The target is 8 protein.

Target sequence: MTFGEMAGYTKRFHEIMQLDDQQLRSERLGNLMSDMEVRYQIPIFNKADFNQKNPHVFYLYRAVSQARSL

Starting binder sequence: MIFKELIEIFREIEGKPPEEREKIFREVAEIAEKQPPEYATALSAFFVALLYVAYGLPRKELIRSFLEEARDAIEKPGEKEDLLELIEEIN

This is the structural model for those sequences.
Amino acid sequence: MTFGEMAGYTKRFHEIMQLDDQQLRSERLGNLMSDMEVRYQIPIFNKADFNQKNPHVFYLYRAVSQARSL
Amino acid sequence: MIFKELIEIFREIEGKPPEEREKIFREVAEIAEKQPPEYATALSAFFVALLYVAYGLPRKELIRSFLEEARDAIEKPGEKEDLLELIEEIN
């Protein structure tokens, strides 16, 4: 993932966060996380080696995940 | 260095219209892409903190946590101190 790709995902994230329904937002953010998991092969268990080699993926994925409870 | 410029952007982005915020994200991404790889972790953490602020997400603790991770990843003491000042502004 490049910073340009990271910026592209923020547009989709932003559009989801404009929805009024928290349950719907959480569902759509989950779909976004699933798309990232497939595209960047994010491991099922948190692995420090993967996170260190892929900080863009790691931080964006965490940011999306944590927004689900907002 | 680069964190002084990025921190000013961070402080000002809440005052920007939504369409201008998206352009700012792309500009920040372009600046970040040009930096040496040792900055990658710090810039990634900073970028997602900026994301939270720009979209008005109400989790100051998460914003602070991401900025603290960015600070911890910075090697240069001067840049660490600049980022610490920003973190202390978040209550």

All structures and effects on binding described here are computed, and none has been measured.

The first candidate puts lysine in place of Arg26 and tyrosine in place of Val48 in the starting binder. Arg26, on helix 2, only grazes the target's Ala7 and Gly8, while Val48, on helix 3, packs against the target's Tyr59 and Ala63. Predicted binding is greatly reduced, and no reliable complex emerges. Tyrosine may be too large for valine's space, though the two edits cannot be judged separately. The starting design remains the running best.

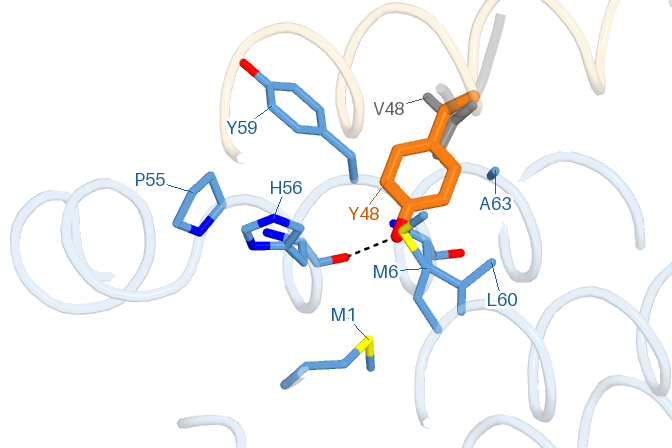
Tyrosine in place of Val48 near the target's His56, Tyr59, Leu60 and Ala63, with the old side chain gray, the new one orange and target residues blue. Here and below, any dashes link polar atoms that lie close in one sampled model; the text goes by what most predictions agree on, which may be fewer bonds.

Next comes arginine in place of Leu62, a helix 4 residue that rests against the target's Gln66. This edit is predicted to weaken binding severely and is dropped. The binder has no dependable placement, so new contacts cannot be read, but a long, charged side chain is probably a poor substitute for leucine's nonpolar packing.

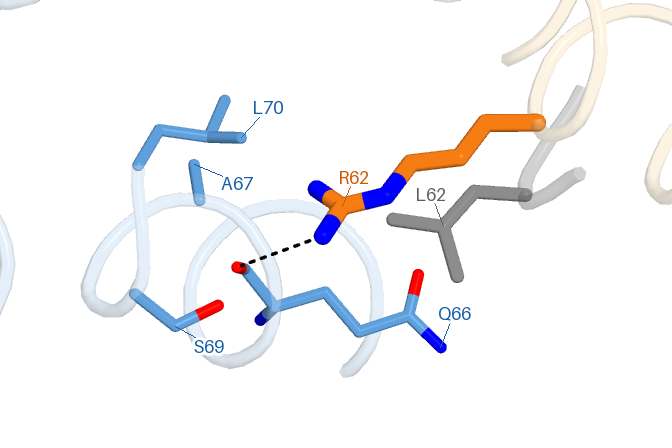
Arginine in place of Leu62, with the target's Gln66, Ala67 and Leu70.

Another candidate has glutamine in place of Arg26 and phenylalanine in place of Ala32, both on helix 2. The arginine lies at the fringe of the interface, and the alanine touches the target's Phe3. Predicted binding is reduced, and neither edit is kept. Gln26 makes no lasting contact. Phe32 still meets the target's Phe3, but the binder's Glu33 loses its hydrogen bond to that residue's backbone and Leu43 loses its packing there. The added ring may crowd an already fitted pocket.

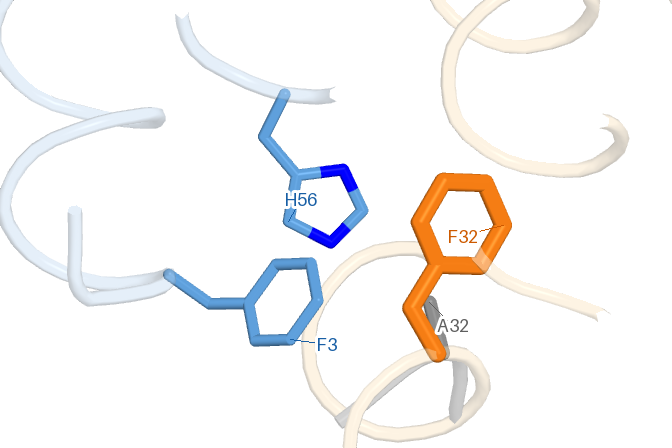
Phenylalanine in place of Ala32, with the target's Phe3 and His56.

Serine in place of Thr41 is paired with isoleucine in place of Leu62. Thr41, on helix 3, brushes the target's Pro55 and Tyr59, and Leu62 contacts the target's Gln66. The pair is predicted to weaken binding sharply, leaving no trustworthy complex, and is discarded. Isoleucine branches closer to the backbone than leucine and may fit this helix less well, but the serine could also be responsible.

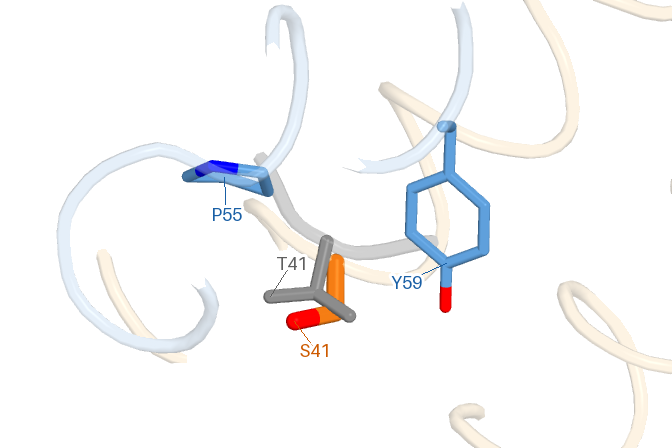
Serine in place of Thr41, with the target's Pro55 and Tyr59.

The following candidate combines tyrosine in place of Glu33, leucine in place of Ala45 and tyrosine in place of Leu51. Glu33 packs on the target's Phe3 and hydrogen-bonds to its backbone. On helix 3, Ala45 touches the target's Tyr59, and Leu51 its Thr10 and Phe13. Predicted binding falls steeply, so the running best stands. No convincing arrangement is found. Every edit adds bulk at an existing contact, and together they may hold the surfaces apart.

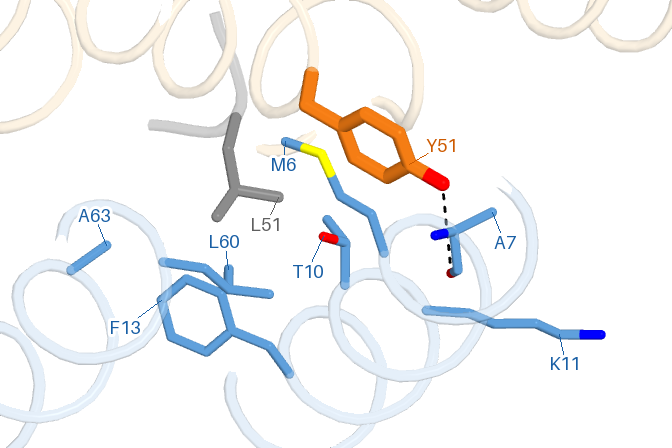
Tyrosine in place of Leu51, with the target's Thr10, Lys11 and Phe13 among its neighbors.

Asparagine is then tried in place of Leu57, which sits in the loop after helix 3 and packs against the target's Phe13, Met17 and Leu70. Predicted binding is improved, and this candidate becomes the running best. Asn57 holds no steady contact with the target, so the contacts do not explain the gain. One possibility is that asparagine, which is common in turns, suits the loop's shape.

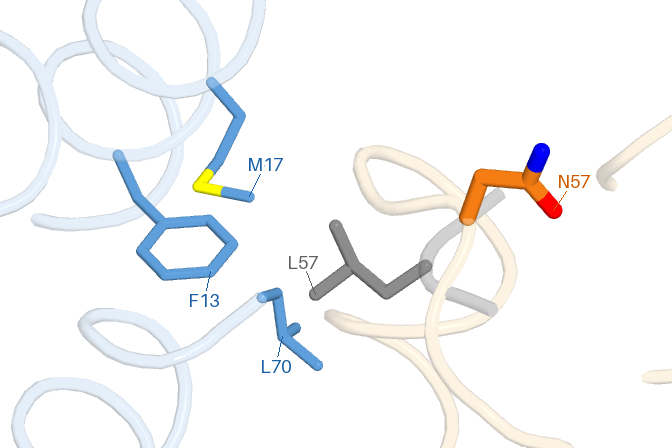
Asparagine in place of Leu57, with the target's Phe13, Met17 and Leu70.

The next candidate places glycine in place of Leu51 and glutamate in place of Ser65. Leu51 lies against the target's Thr10 and Phe13, while Ser65, on helix 4, has no regular partner. Together the edits are predicted to strengthen binding, and both carry forward. The backbone of Gly51 hydrogen-bonds to the target's His14, and Glu65 forms a salt bridge with the target's Arg62 and a hydrogen bond with its Gln66. The binder's Glu22 also gains a salt bridge to the target's Lys11, although some helix 3 contacts disappear. A closer approach, better charge pairing or both could account for the gain.

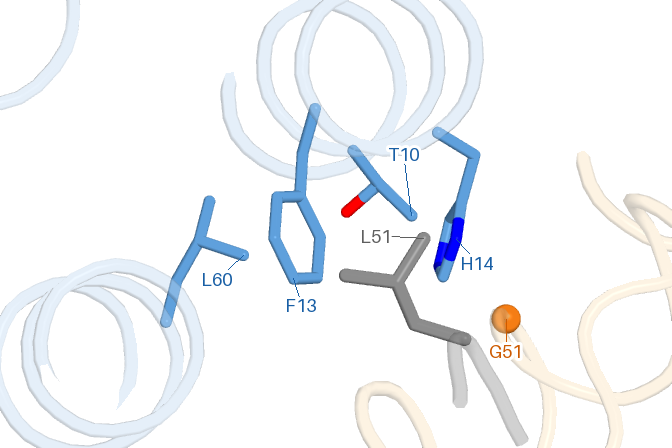
Glycine in place of Leu51, with the target's Thr10, Phe13, His14 and Leu60.

Also on helix 4, tyrosine goes in place of Phe66, whose ring packs on the target's Tyr59 and Ala63. Predicted binding improves, and Tyr66 joins the running best. It retains that packing, extends it to the target's Arg62 and Gln66, and hydrogen-bonds to both of these and to the backbone of Ala63. Tyrosine is phenylalanine with an added hydroxyl, so the likely benefit is gaining polar partners while keeping the ring's fit.

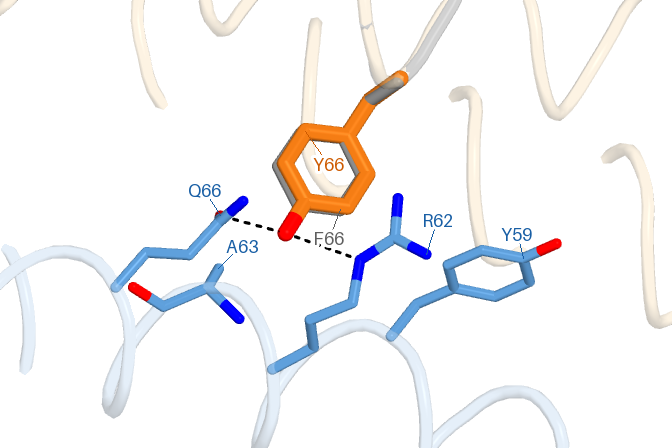
Tyrosine in place of Phe66, with the target's Tyr59, Arg62, Ala63 and Gln66.

Phenylalanine in place of Gly51 changes the residue whose backbone bonds to the target's His14. The edit is predicted to weaken binding greatly, and glycine stays. Phe51 packs on the target's Thr10, Phe13 and His14, but the backbone hydrogen bond is gone. The binder's Tyr52 also loses touch with the target's Phe13 and His14, and its Tyr55 with the target's Thr10. The ring seems to win contacts at its neighbors' expense.

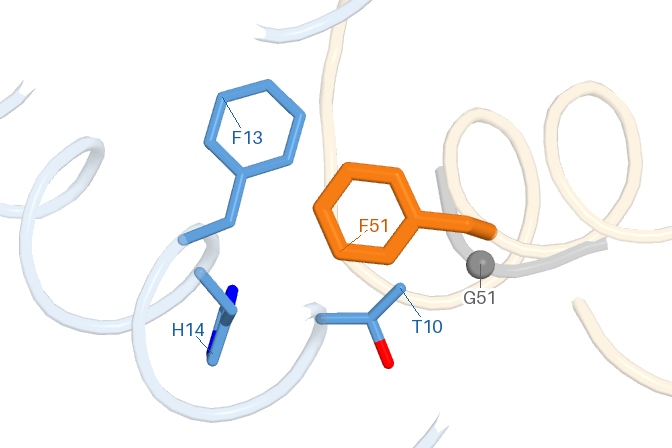
Phenylalanine in place of Gly51, with the target's Thr10, Phe13 and His14.

A further candidate brings tryptophan in place of Phe47, tyrosine in place of Val48 and glutamine in place of Glu69. Phe47, on helix 3, covers the target's Phe3, Met6 and Ala7, and Val48 meets its Tyr59. Glu69, on helix 4, hydrogen-bonds to that tyrosine and forms a salt bridge with the target's Arg62. Predicted binding is much reduced, and all three are set aside. Trp47 keeps the same partners, and Tyr48 reaches the target's Thr10, His56 and Leu60 as well. However, neutral Gln69 gives up the salt bridge, and the binder's Ser44 and Gly51 each lose a hydrogen bond. Crowding and lost charge pairing may both contribute.

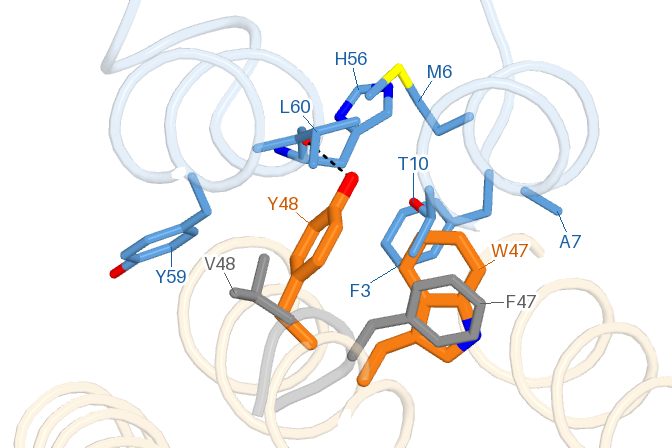
Tryptophan in place of Phe47 and tyrosine in place of Val48, with the target's Phe3, Met6, His56, Tyr59 and Leu60.

Aspartate in place of Glu33 shortens a side chain that touches the target's Thr2 and bonds to the backbone of its Phe3. Predicted binding is essentially unchanged, so the running best keeps glutamate. Asp33 preserves these contacts and adds a hydrogen bond to the backbone of the target's Gly4, while the binder's Ser44 loses one to the target's His56. Either acid appears able to pair with the backbone at the start of this target helix.

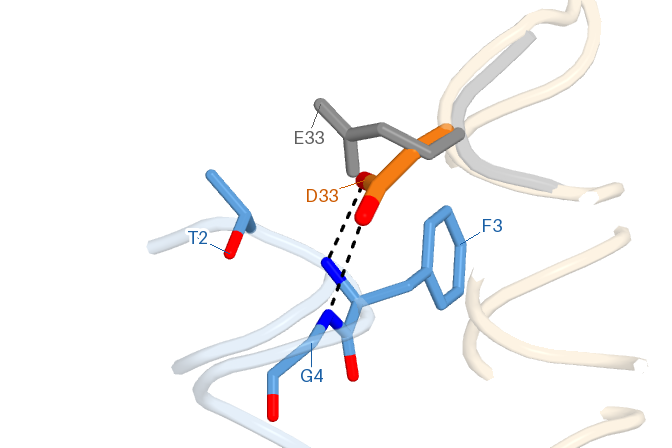
Aspartate in place of Glu33, with the target's Thr2, Phe3 and Gly4.

Lysine in place of Phe47 alters the residue lying across the target's Phe3, Met6 and Ala7. Predicted binding drops heavily, and the edit is rejected. Lys47 hydrogen-bonds to the target's His56 but leaves the nonpolar patch, and the binder's Ala32 and Leu43 lose their packing on the target's Phe3. A polar contact apparently cannot make up for disrupting this hydrophobic cluster.

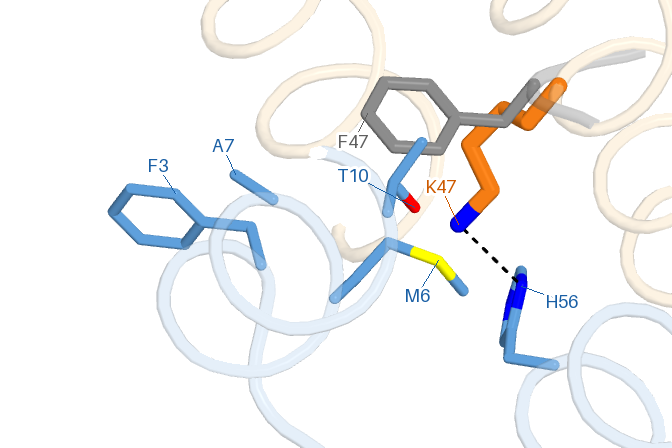
Lysine in place of Phe47, with the target's Phe3, Met6, Ala7 and His56.

Another combination is lysine in place of Glu5, phenylalanine in place of Tyr52 and glutamine in place of Asn57. Glu5, on helix 1, has no steady target contact. Tyr52, on helix 3, packs on the target's Phe13 and His14, and Asn57 only skims the target's His14 and Met17. This set is predicted to strengthen binding and becomes the running best. Lys5 stays clear of the target, Phe52 retains its partners, and Gln57 now packs against the target's His14 and Met17, although Gly51 loses its backbone hydrogen bond. Glutamine's longer reach may help, but no edit can take the credit alone.

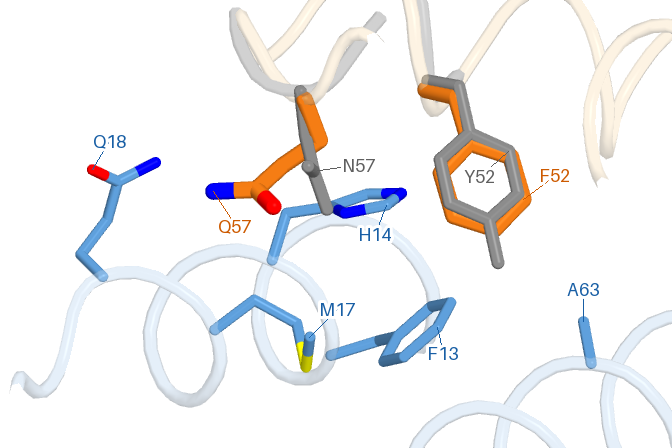
Phenylalanine in place of Tyr52 and glutamine in place of Asn57, with the target's Phe13, His14 and Met17.

Valine is tried in place of Leu62, which lies against the target's Gln66. Predicted binding is reduced, and leucine is retained. Val62 no longer holds contact with the target, and the binder's Gln57 slips off the target's Met17. Taken with the arginine and isoleucine candidates, this suggests that leucine's particular length and shape matter here.

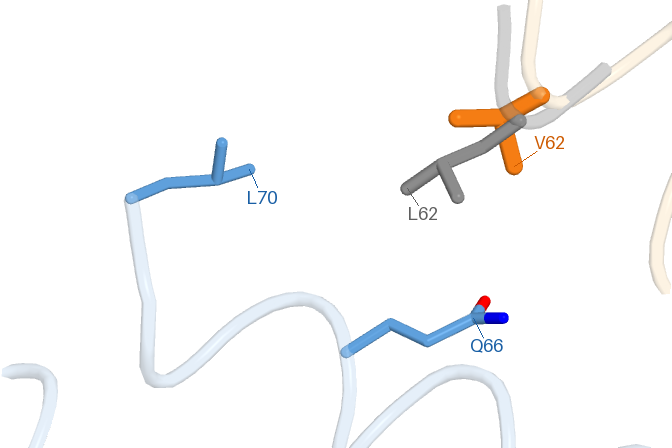
Valine in place of Leu62, with the target's Gln66 and Leu70.

The next candidate has lysine in place of Phe25, methionine in place of Phe47 and phenylalanine in place of Glu69. Phe25, on helix 2, packs on the target's Ala7 and Thr10. Phe47 spans the target's Phe3, Met6 and Ala7, and Glu69 engages its Tyr59 and Arg62. These edits are predicted to weaken binding and are not adopted. Lys25 loses contact, Met47 touches only the target's Met6, and Phe69 packs but makes neither hydrogen bond nor salt bridge. The bridge from the binder's Glu22 to the target's Lys11 also goes. Any of these losses could contribute.

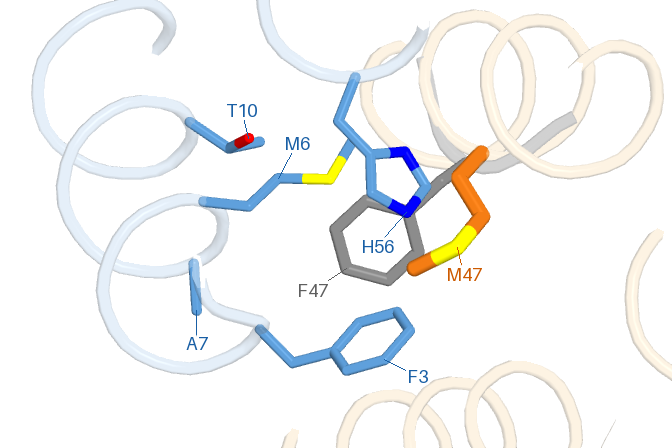
Methionine in place of Phe47, with the target's Phe3, Met6 and Ala7.

Arginine in place of Phe47 is combined with histidine in place of Phe52. The former phenylalanine covers the target's Phe3, Met6 and Ala7, and the latter its Phe13 and His14. Predicted binding suffers a large loss, and the running best holds. No reliable complex forms, plausibly because both edits put polar groups where nonpolar rings were packed.

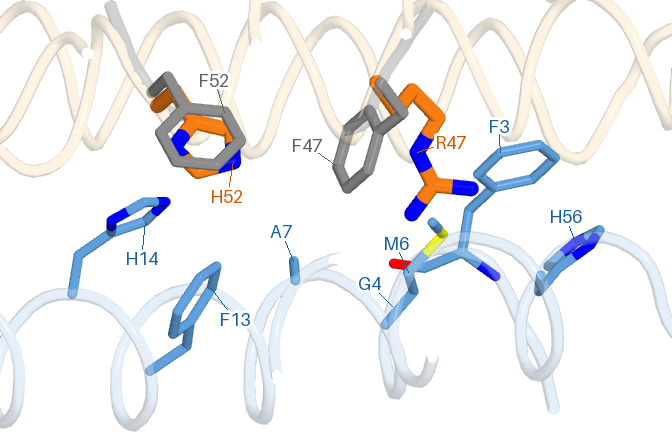
Arginine in place of Phe47 and histidine in place of Phe52, overlaid on the earlier design's pose, with the target's Phe3, Met6, Phe13 and His14.

Isoleucine in place of Phe47 puts a branched, nonpolar side chain where the ring meets the target's Phe3, Met6 and Ala7. It is predicted to weaken binding, and phenylalanine stays. Ile47 still reaches the target's Phe3 and Met6 but misses Ala7. Hydrophobic character alone seems insufficient, and phenylalanine's size and flat shape probably matter too.

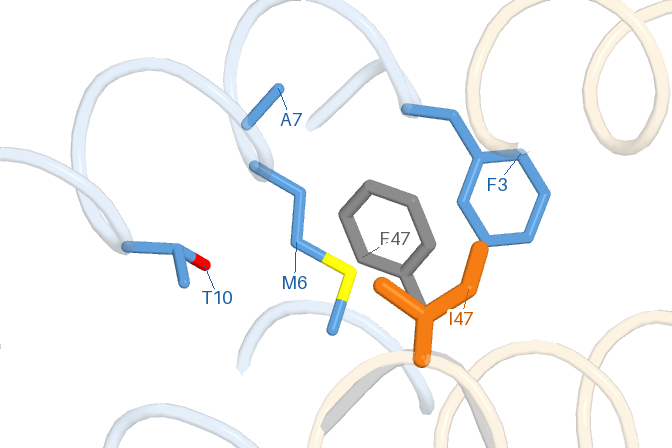
Isoleucine in place of Phe47, with the target's Phe3, Met6, Ala7 and Thr10.

The best design overall carries Lys5, Gly51, Phe52, Gln57, Glu65 and Tyr66. Its predicted binding is greatly improved over the start, and its interface is modelled with confidence.

Final binder sequence: MIFKKLIEIFREIEGKPPEEREKIFREVAEIAEKQPPEYATALSAFFVALGFVAYGQPRKELIREYLEEARDAIEKPGEKEDLLELIEEIN

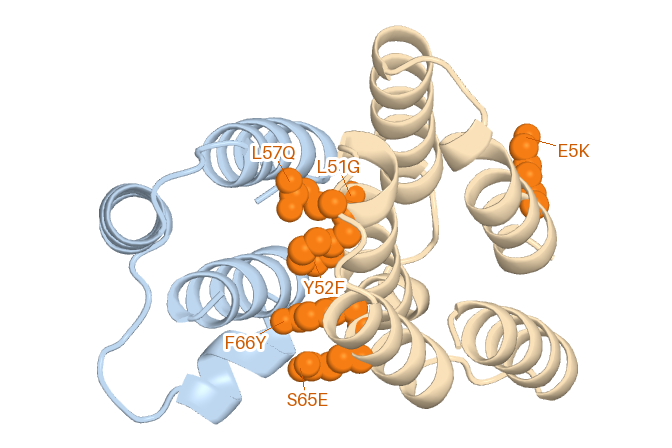
The final complex, with the target pale blue, the binder pale orange and the side chains that differ from the start as orange spheres.

The predictions favor a close-fitting nonpolar cluster around the target's Phe3, Met6 and Ala7. The binder supplies it with phenylalanine at 47, supported by Phe25, Ala29, Ala32 and Leu43, while either acid at 33 bonds to the nearby target backbone. Small side chains at binder positions 44, 45 and 48 lie against the target's Tyr59. Along the target's Phe13, His14 and Met17, the preferred arrangement is glycine at binder position 51, a ring at 52 and glutamine at 57, though these edits each arrived with others.

Around the target's Tyr59, Arg62 and Gln66, the predictions favor tyrosine at binder position 66, leucine at 62 and glutamates at 65 and 69. The binder's Glu22 provides a similar charge match for the target's Lys11. They disfavor positive charge or a smaller side chain at 47, a ring at 51 and replacement of Leu62. Combinations that add bulk at 32, 45 or 48, or remove the charge at 69, are also predicted to bind more weakly, even when the new side chain touches more of the target.